# Redesigning a Minibinder for a Panacea Domain Protein

The binder covers a surface of helices and loops on a *Corynebacterium* antitoxin SocA-like Panacea domain-containing protein, where aromatic side chains lie among charged ones. All structures and outcomes described here are computed rather than measured.

Target sequence: MKTFTAREIAEWFVSWAEEMEDADLTPLKLQKLLYYAKGAFLRASGGVPLFSDRMEAWAHGPVVVELYHQLKGCGRNAIDPDTFVSDEFCWDDFRDVEEVLIETWQKYGPYSAWALRNKTHTESPWLKNFNADERAIEISDADLKEYFC

Starting binder: DEEEEIEMFLDEFKWLLEALQEEIKKNIGSGALEELKQEFEKLKQDFLEAQKKYGHPAMEEFYNEYFNQ

Computed backbone of the complex, before any changes:
């Protein structure tokens, strides 16, 4: 099974949102979709991580840190697929994970970014790791397995 | 580094405020609107507390741009 980066999974969601003509995919919403997709894949695969990129508990929910840095250059509104999605993007690369990604989109895509942020604040991966005084506490694969599996 | 930490904090707050403003816009005329306005005021107070703690000029600029009318 191919190992993905968080960036590759994010490109899938941005491309999928464009295909579905959904103009509502912001950086905050994309971050939450990655969180739920990783949890869903851990469950579906029996513990194989969708990506290994570091995830942290921030004030506004789980954040993939590398993706945050990459999104700073894309602006603050809906993500532009033409600038974010690489020319190398290929749907076939995701064949082993696409069912989980589609299911994640179907389940969580209807929520607003604000609603998803609030939802993550009731879930243990964020709750056990968030500290207002000590930023950047990692949300581990074990934390995600405990909640999603 | 305190400078990078403040930048990340401000980016985080910007994303959150934008998400909340969109939520308010979608809920004009609904029963959820008043609760969302209270959430906005709470975020403003949270920001003011952080501003007291850090005191960085970039935070004053952010406040004037997003909260001060």
């Amino acid at each position: 099974m191919k190992t993905f980066t968080a960036r590759e999974i994010a490109e899938w969601f941005v491309s999928w949102a464009e295909e579905m003509e959904d103009a509502d995919l912001t950086p905050l919403k994309l971050q939450k979709l990655l969180y739920y997709a990783k949890g869903a894949f851990l469950r579906a695969s029996g513990g194989v991580p969708l990506f290994s990129d570091r995830m942290e508990a921030w004030a506004h929910g789980p954040v993939v840190v590398e993706l945050y840095h990459q999104l700073k250059g894309c602006g603050r509104n809906a993500i532009d697929p033409d600038t974010f999605v690489s020319d190398e993007f290929c749907w076939d690369d995701f064949r082993d994970v696409e069912e989980v990604l589609i299911e994640t989109w179907q389940k969580y895509g209807p929520y607003s970014a604000w609603a998803l942020r609030n939802k993550t604040h009731t879930e243990s991966p964020w709750l056990k790791n968030f500290n207002a005084d000590e930023r950047a506490i990692e949300i581990s694969d074990a934390d995600l397995k405990e909640y999603f599996c | 580094d305190e400078e990078e930490e403040i930048e990340m904090f401000l980016d985080e707050f910007k994303w959150l405020l934008e998400a909340l403003q969109e939520e308010i816009k979608k809920n004009i005329g609904s029963g959820a609107l008043e609760e969302l306005k209270q959430e906005f005021e709470k975020l403003k107070q949270d920001f003011l507390e952080a501003q007291k703690k850090y005191g960085h000029p970039a935070m004053e600029e952010f406040y004037n741009e997003y909260f001060n009318q």

The 69-residue binder lays helix 1 across this surface, from the target's Trp58, Tyr68 and Lys72, past His60, to Ser112 and Trp114. Binder helix 2 also meets target Trp114, and helix 3 reaches target Arg76. Each trial alters the template, meaning the best binder so far.

## Trial 1: Leu20Arg

The Leu20Arg variant is predicted to perform far worse than the template. Leu20, in helix 1, packs against the target's Trp114, and with arginine the binder has no reliable placement. A long, charged side chain probably suits this ring less well than a compact hydrocarbon.

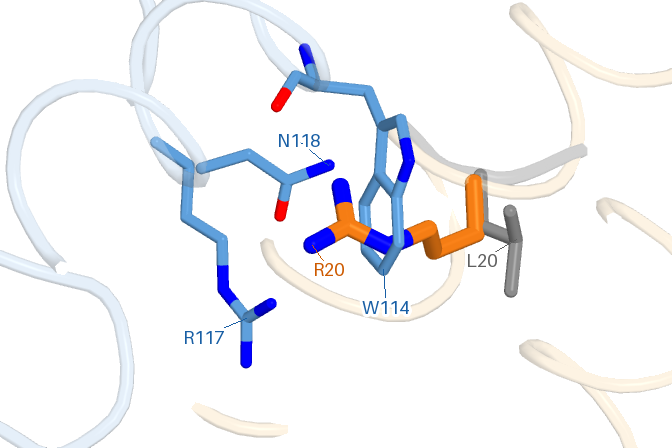
Leu20Arg overlaid on the earlier pose near target Trp114, Arg117 and Asn118, with the old side chain gray, the new one orange and target residues blue. These views use one predicted model apiece and draw its polar contacts as dashes; only those that persist from model to model count as bonds in the text.

## Trial 2: Leu43Trp

Leu43Trp greatly weakens predicted binding. Leu43 meets the same target tryptophan from helix 2. The variant's position is uncertain, but the bulky new ring may overcrowd the space.

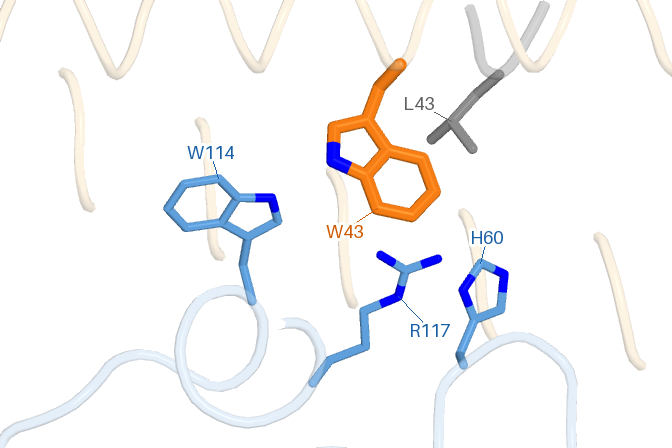
Leu43Trp with target His60, Trp114 and Arg117.

## Trial 3: Leu20Ala and Glu39Thr

In modelled binding, Leu20Ala with Glu39Thr is a large step backward. Both original residues rest against target Trp114, and no dependable pose emerges once they are shortened. They may no longer cover the ring, although their separate effects are unknown.

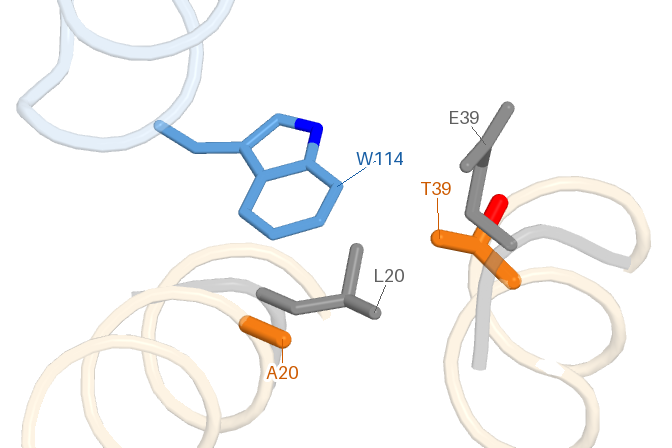
Leu20Ala and Glu39Thr with target Trp114.

## Trial 4: Glu23Asp

The Glu23Asp variant is expected to perform worse than the template. Glu23, in helix 1, hydrogen-bonds to target Ser112 and lies against Trp114. Aspartate keeps the charge but may be too short to do both; the variant cannot be placed well enough to tell.

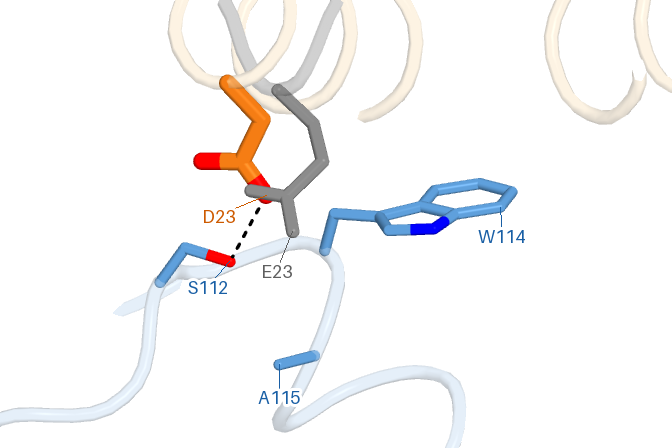
Glu23Asp with target Ser112, Trp114 and Ala115.

## Trial 5: Glu7Ile and Lys14Glu

Glu7Ile with Lys14Glu leaves predicted binding about as it is. Position 7 gives up a salt bridge to target Lys72 and only grazes Tyr68. Position 14, previously just brushing target Arg76, now packs against it and forms a salt bridge. One charge pair may compensate for the other, so the template stays.

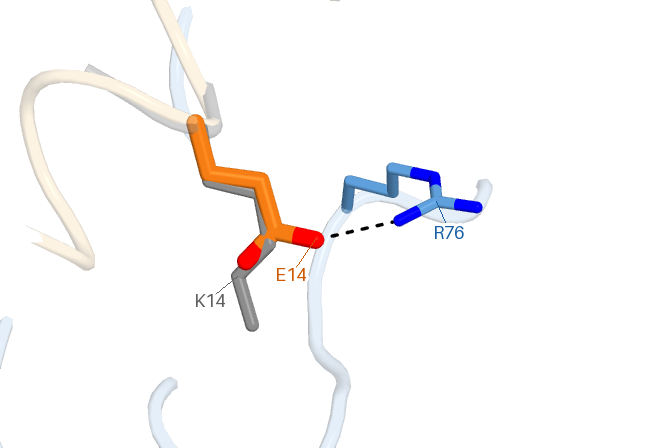
Lys14Glu with target Arg76.

## Trial 6: Glu23Tyr

In computed binding, Glu23Tyr is a step backward, and the pose is again uncertain. Since shorter and bulkier replacements both fare worse, glutamate's particular reach and flexibility may suit the target's Ser112 and Trp114.

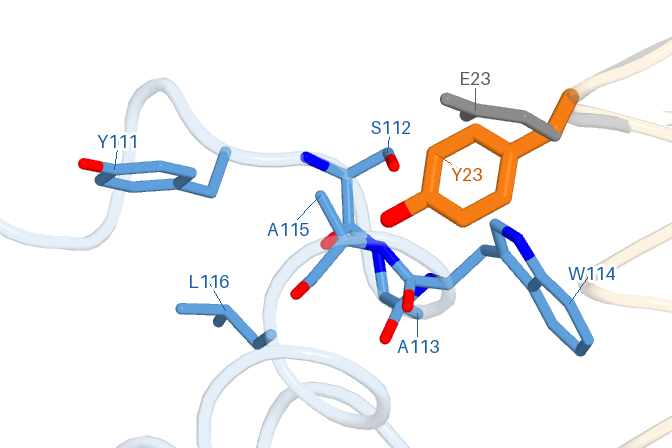
Glu23Tyr overlaid on the earlier pose near target Ser112, Ala113 and Trp114.

## Trial 7: Glu2Leu and Phe13Val

The variant with Glu2Leu and Phe13Val is predicted to perform on par with the template. Neither helix 1 position touches the target consistently, before or after, which fits the unchanged outcome. The pair is not retained.

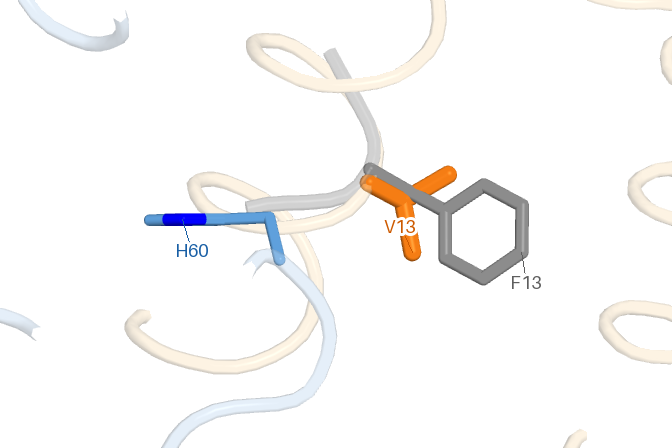
Phe13Val with target His60.

## Trial 8: Glu7Pro and Leu16Arg

Glu7Pro with Leu16Arg greatly weakens expected binding. Originally, Glu7 pairs with target Lys72, while Leu16 packs against target His60, Trp114 and Arg117. The variant has no trustworthy pose. Proline could disrupt helix 1, and arginine could be crowded or repelled by the target's Arg117.

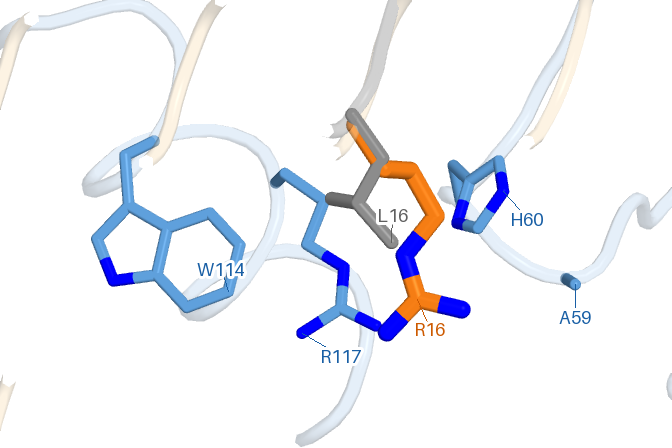
Leu16Arg overlaid on the earlier pose near target His60, Trp114 and Arg117.

## Trial 9: Phe9His and Lys14Gly

In predicted binding, Phe9His with Lys14Gly is an improvement. His9 packs against target Arg135, which phenylalanine only skimmed. Position 14 remains marginal to target Arg76, but binder Trp15 now leans on that arginine. Removing lysine's nearby positive charge may help, as may the more polar ring at 9. The pair enters the template together.

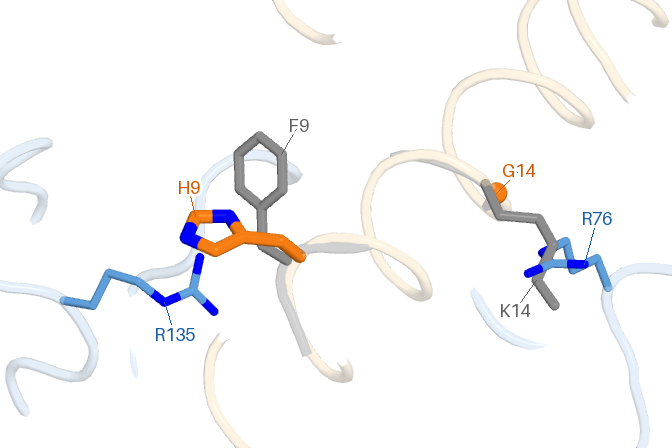
Lys14Gly and Phe9His with target Arg76 and Arg135.

## Trial 10: Asp11Val

The Asp11Val variant is modelled to perform better than the template. Asp11 hydrogen-bonds to and packs against target Tyr68; valine forgoes the bond but packs against both Tyr68 and Lys72. Binder Glu7 also settles against Lys72, and Trp15 reaches target Leu71. Nonpolar contact with the tyrosine ring and lysine stem seems to outweigh the lost bond. Val11 is kept.

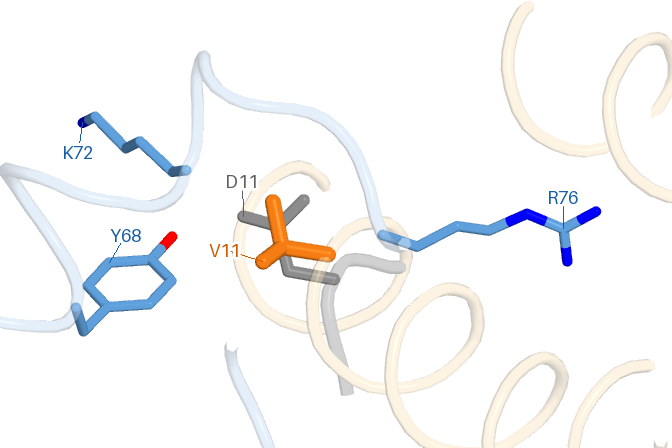
Asp11Val with target Tyr68, Lys72 and Arg76.

## Trial 11: Phe13Gln

Phe13Gln strengthens predicted binding. Phenylalanine makes no lasting target contact, and glutamine only brushes target His60, so the effect is probably indirect. Neighboring binder Glu12 recovers packing on target Ala59 and hydrogen bonds to the backbone of Ala59 and His60, while Trp15 loses Leu71. Gln13 joins the template.

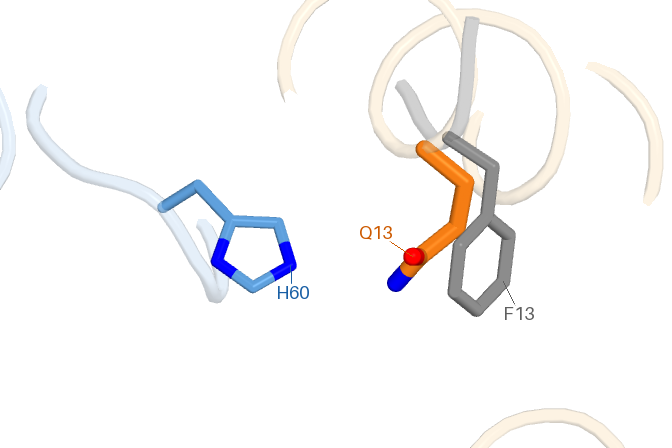
Phe13Gln with target His60.

## Trial 12: Gln13Val and Leu16Ala

In computed binding, Gln13Val with Leu16Ala is a large improvement. Val13 loses the faint touch on target His60. Ala16 keeps His60 but gives up leucine's contacts with target Trp114 and Arg117. Binder Trp15 regains target Leu71, and Glu39 hydrogen-bonds to Trp114. Binder Leu36 leaves Trp114, and Tyr66 loses its hydrogen bond to target Arg76.

A smaller residue at 16 may let helix 1 seat more comfortably, but neither substitution is tested alone. Both are carried forward.

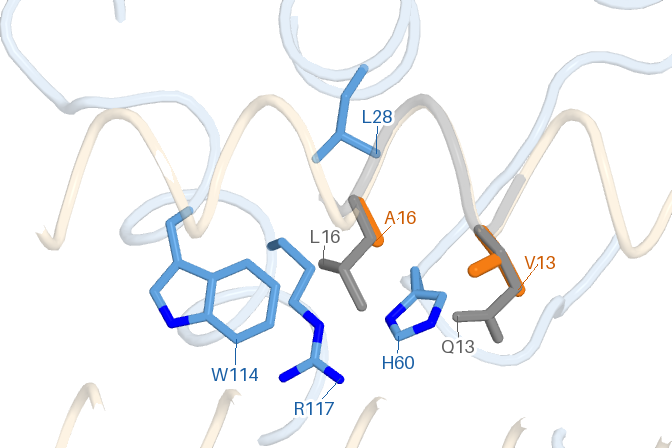
Leu16Ala and Gln13Val with target Leu28, His60, Trp114 and Arg117.

## Trial 13: Leu17Trp

The Leu17Trp variant is expected to perform about as well as the template. Tryptophan packs against target Arg76, which leucine scarcely reaches. Binder Glu18 and Tyr66 also regain a salt bridge and a hydrogen bond, respectively, to that arginine. The contacts do not explain why no benefit follows, and Leu17 stays.

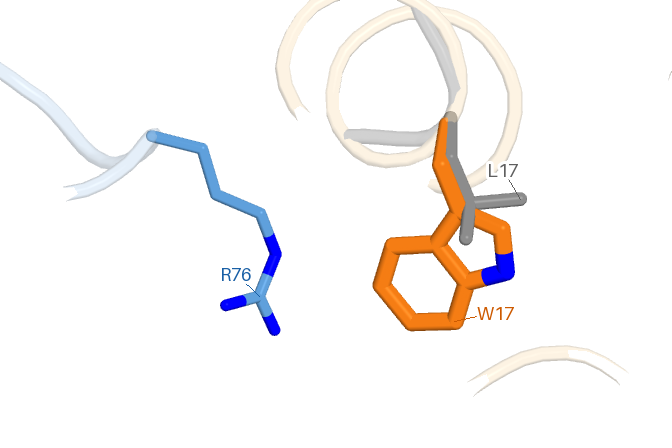
Leu17Trp with target Arg76.

## Trial 14: Ala16Val

Ala16Val leaves modelled binding essentially unchanged. Valine adds target Leu28 and Trp114 to alanine's contact with His60. Binder Leu36 returns to Trp114 and Tyr66 bonds to Arg76, but Glu12 loses packing on Ala59 and Glu39 loses its bond to Trp114. These exchanges may balance. Either small side chain appears to fit, and alanine remains.

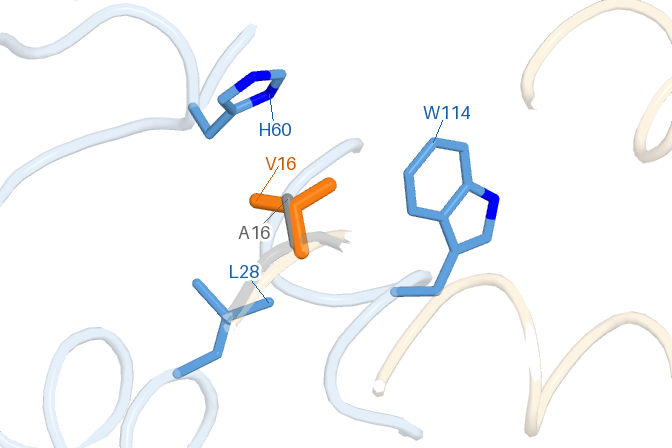
Ala16Val with target Leu28, His60 and Trp114.

## Trial 15: Glu18Pro and Glu23Met

In predicted binding, Glu18Pro with Glu23Met is a step backward. Proline largely loses glutamate's packing on target Arg76. Methionine rests against target Ser112 and Trp114 but lacks the hydrogen bond. Binder Glu39 gains a bond to target Asn118, while Trp15 loses Leu28 and Arg76, and Ala19 loses Ala113. A distorted helix, the missing bond to Ser112, or both could be responsible.

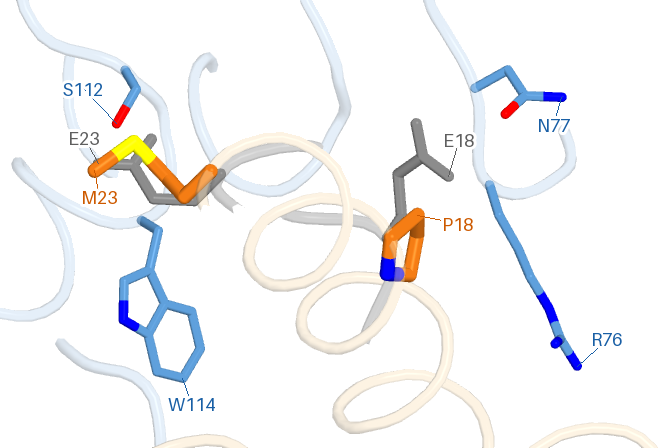
Glu23Met and Glu18Pro with target Arg76, Asn77, Ser112 and Trp114.

## Trial 16: Met8Tyr

The Met8Tyr variant is predicted to perform worse than the template. Methionine packs against target Trp58 and Tyr68; tyrosine keeps Trp58 but trades Tyr68 for Arg135. Binder Trp15 also loses target Leu28, and Glu39 its bond to Trp114. A flexible chain probably fits between the target's rings better than another rigid ring does.

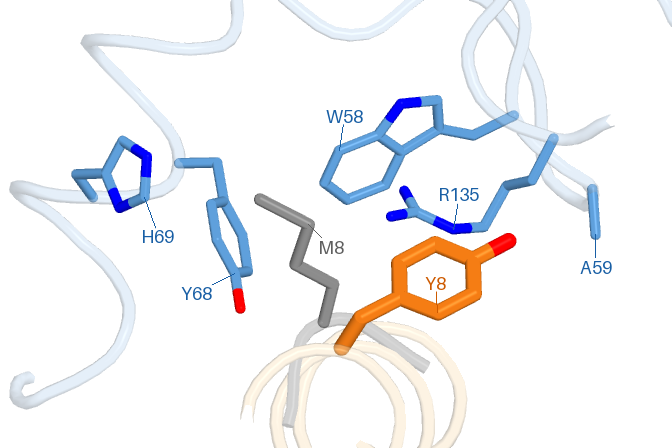
Met8Tyr with target Trp58, Tyr68 and Arg135.

## The Final Design

The best design comes from trial 12 and carries Phe9His, Asp11Val, Phe13Val, Lys14Gly and Leu16Ala. It is predicted to bind far better than the starting binder, with a confidently modelled interface.

Final binder: DEEEEIEMHLVEVGWALEALQEEIKKNIGSGALEELKQEFEKLKQDFLEAQKKYGHPAMEEFYNEYFNQ

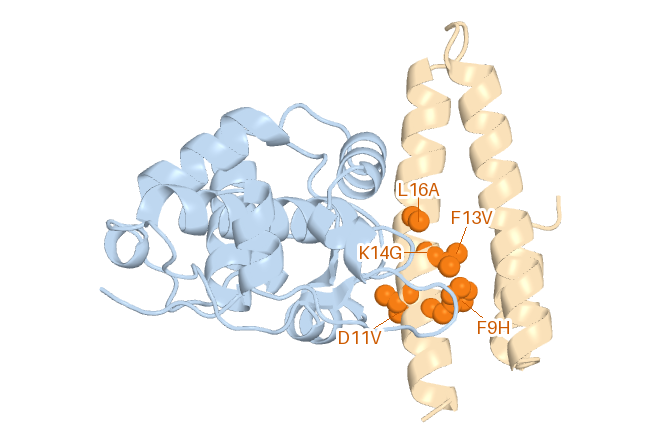
The final complex, with the target pale blue, the binder pale orange and side chains that differ from the start as orange spheres.

## What the Target Wants

The predictions favor an interface carried by helix 1. Flexible Met8 and small, nonpolar Val11 suit the target's Trp58, Tyr68 and Lys72. Binder Glu12 bonds to the backbone of target Ala59 and His60, while Trp15 spans target Pro27, Leu28, Gln31, Tyr68, Leu71 and Arg76, though neither is tested by substitution. Position 16 accommodates alanine or valine beside target His60.

Around target Trp114, the predictions favor keeping leucines at 20 and 43, Glu39 against the ring, and Glu23 within bonding reach of Ser112. They disfavor arginine at 20, tryptophan at 43, tyrosine at 8 and each replacement tried at 23. Prolines in helix 1 and arginine at 16 also warrant caution, although they appear only in paired substitutions. Additional contact with target Arg76 does not by itself promise stronger predicted binding.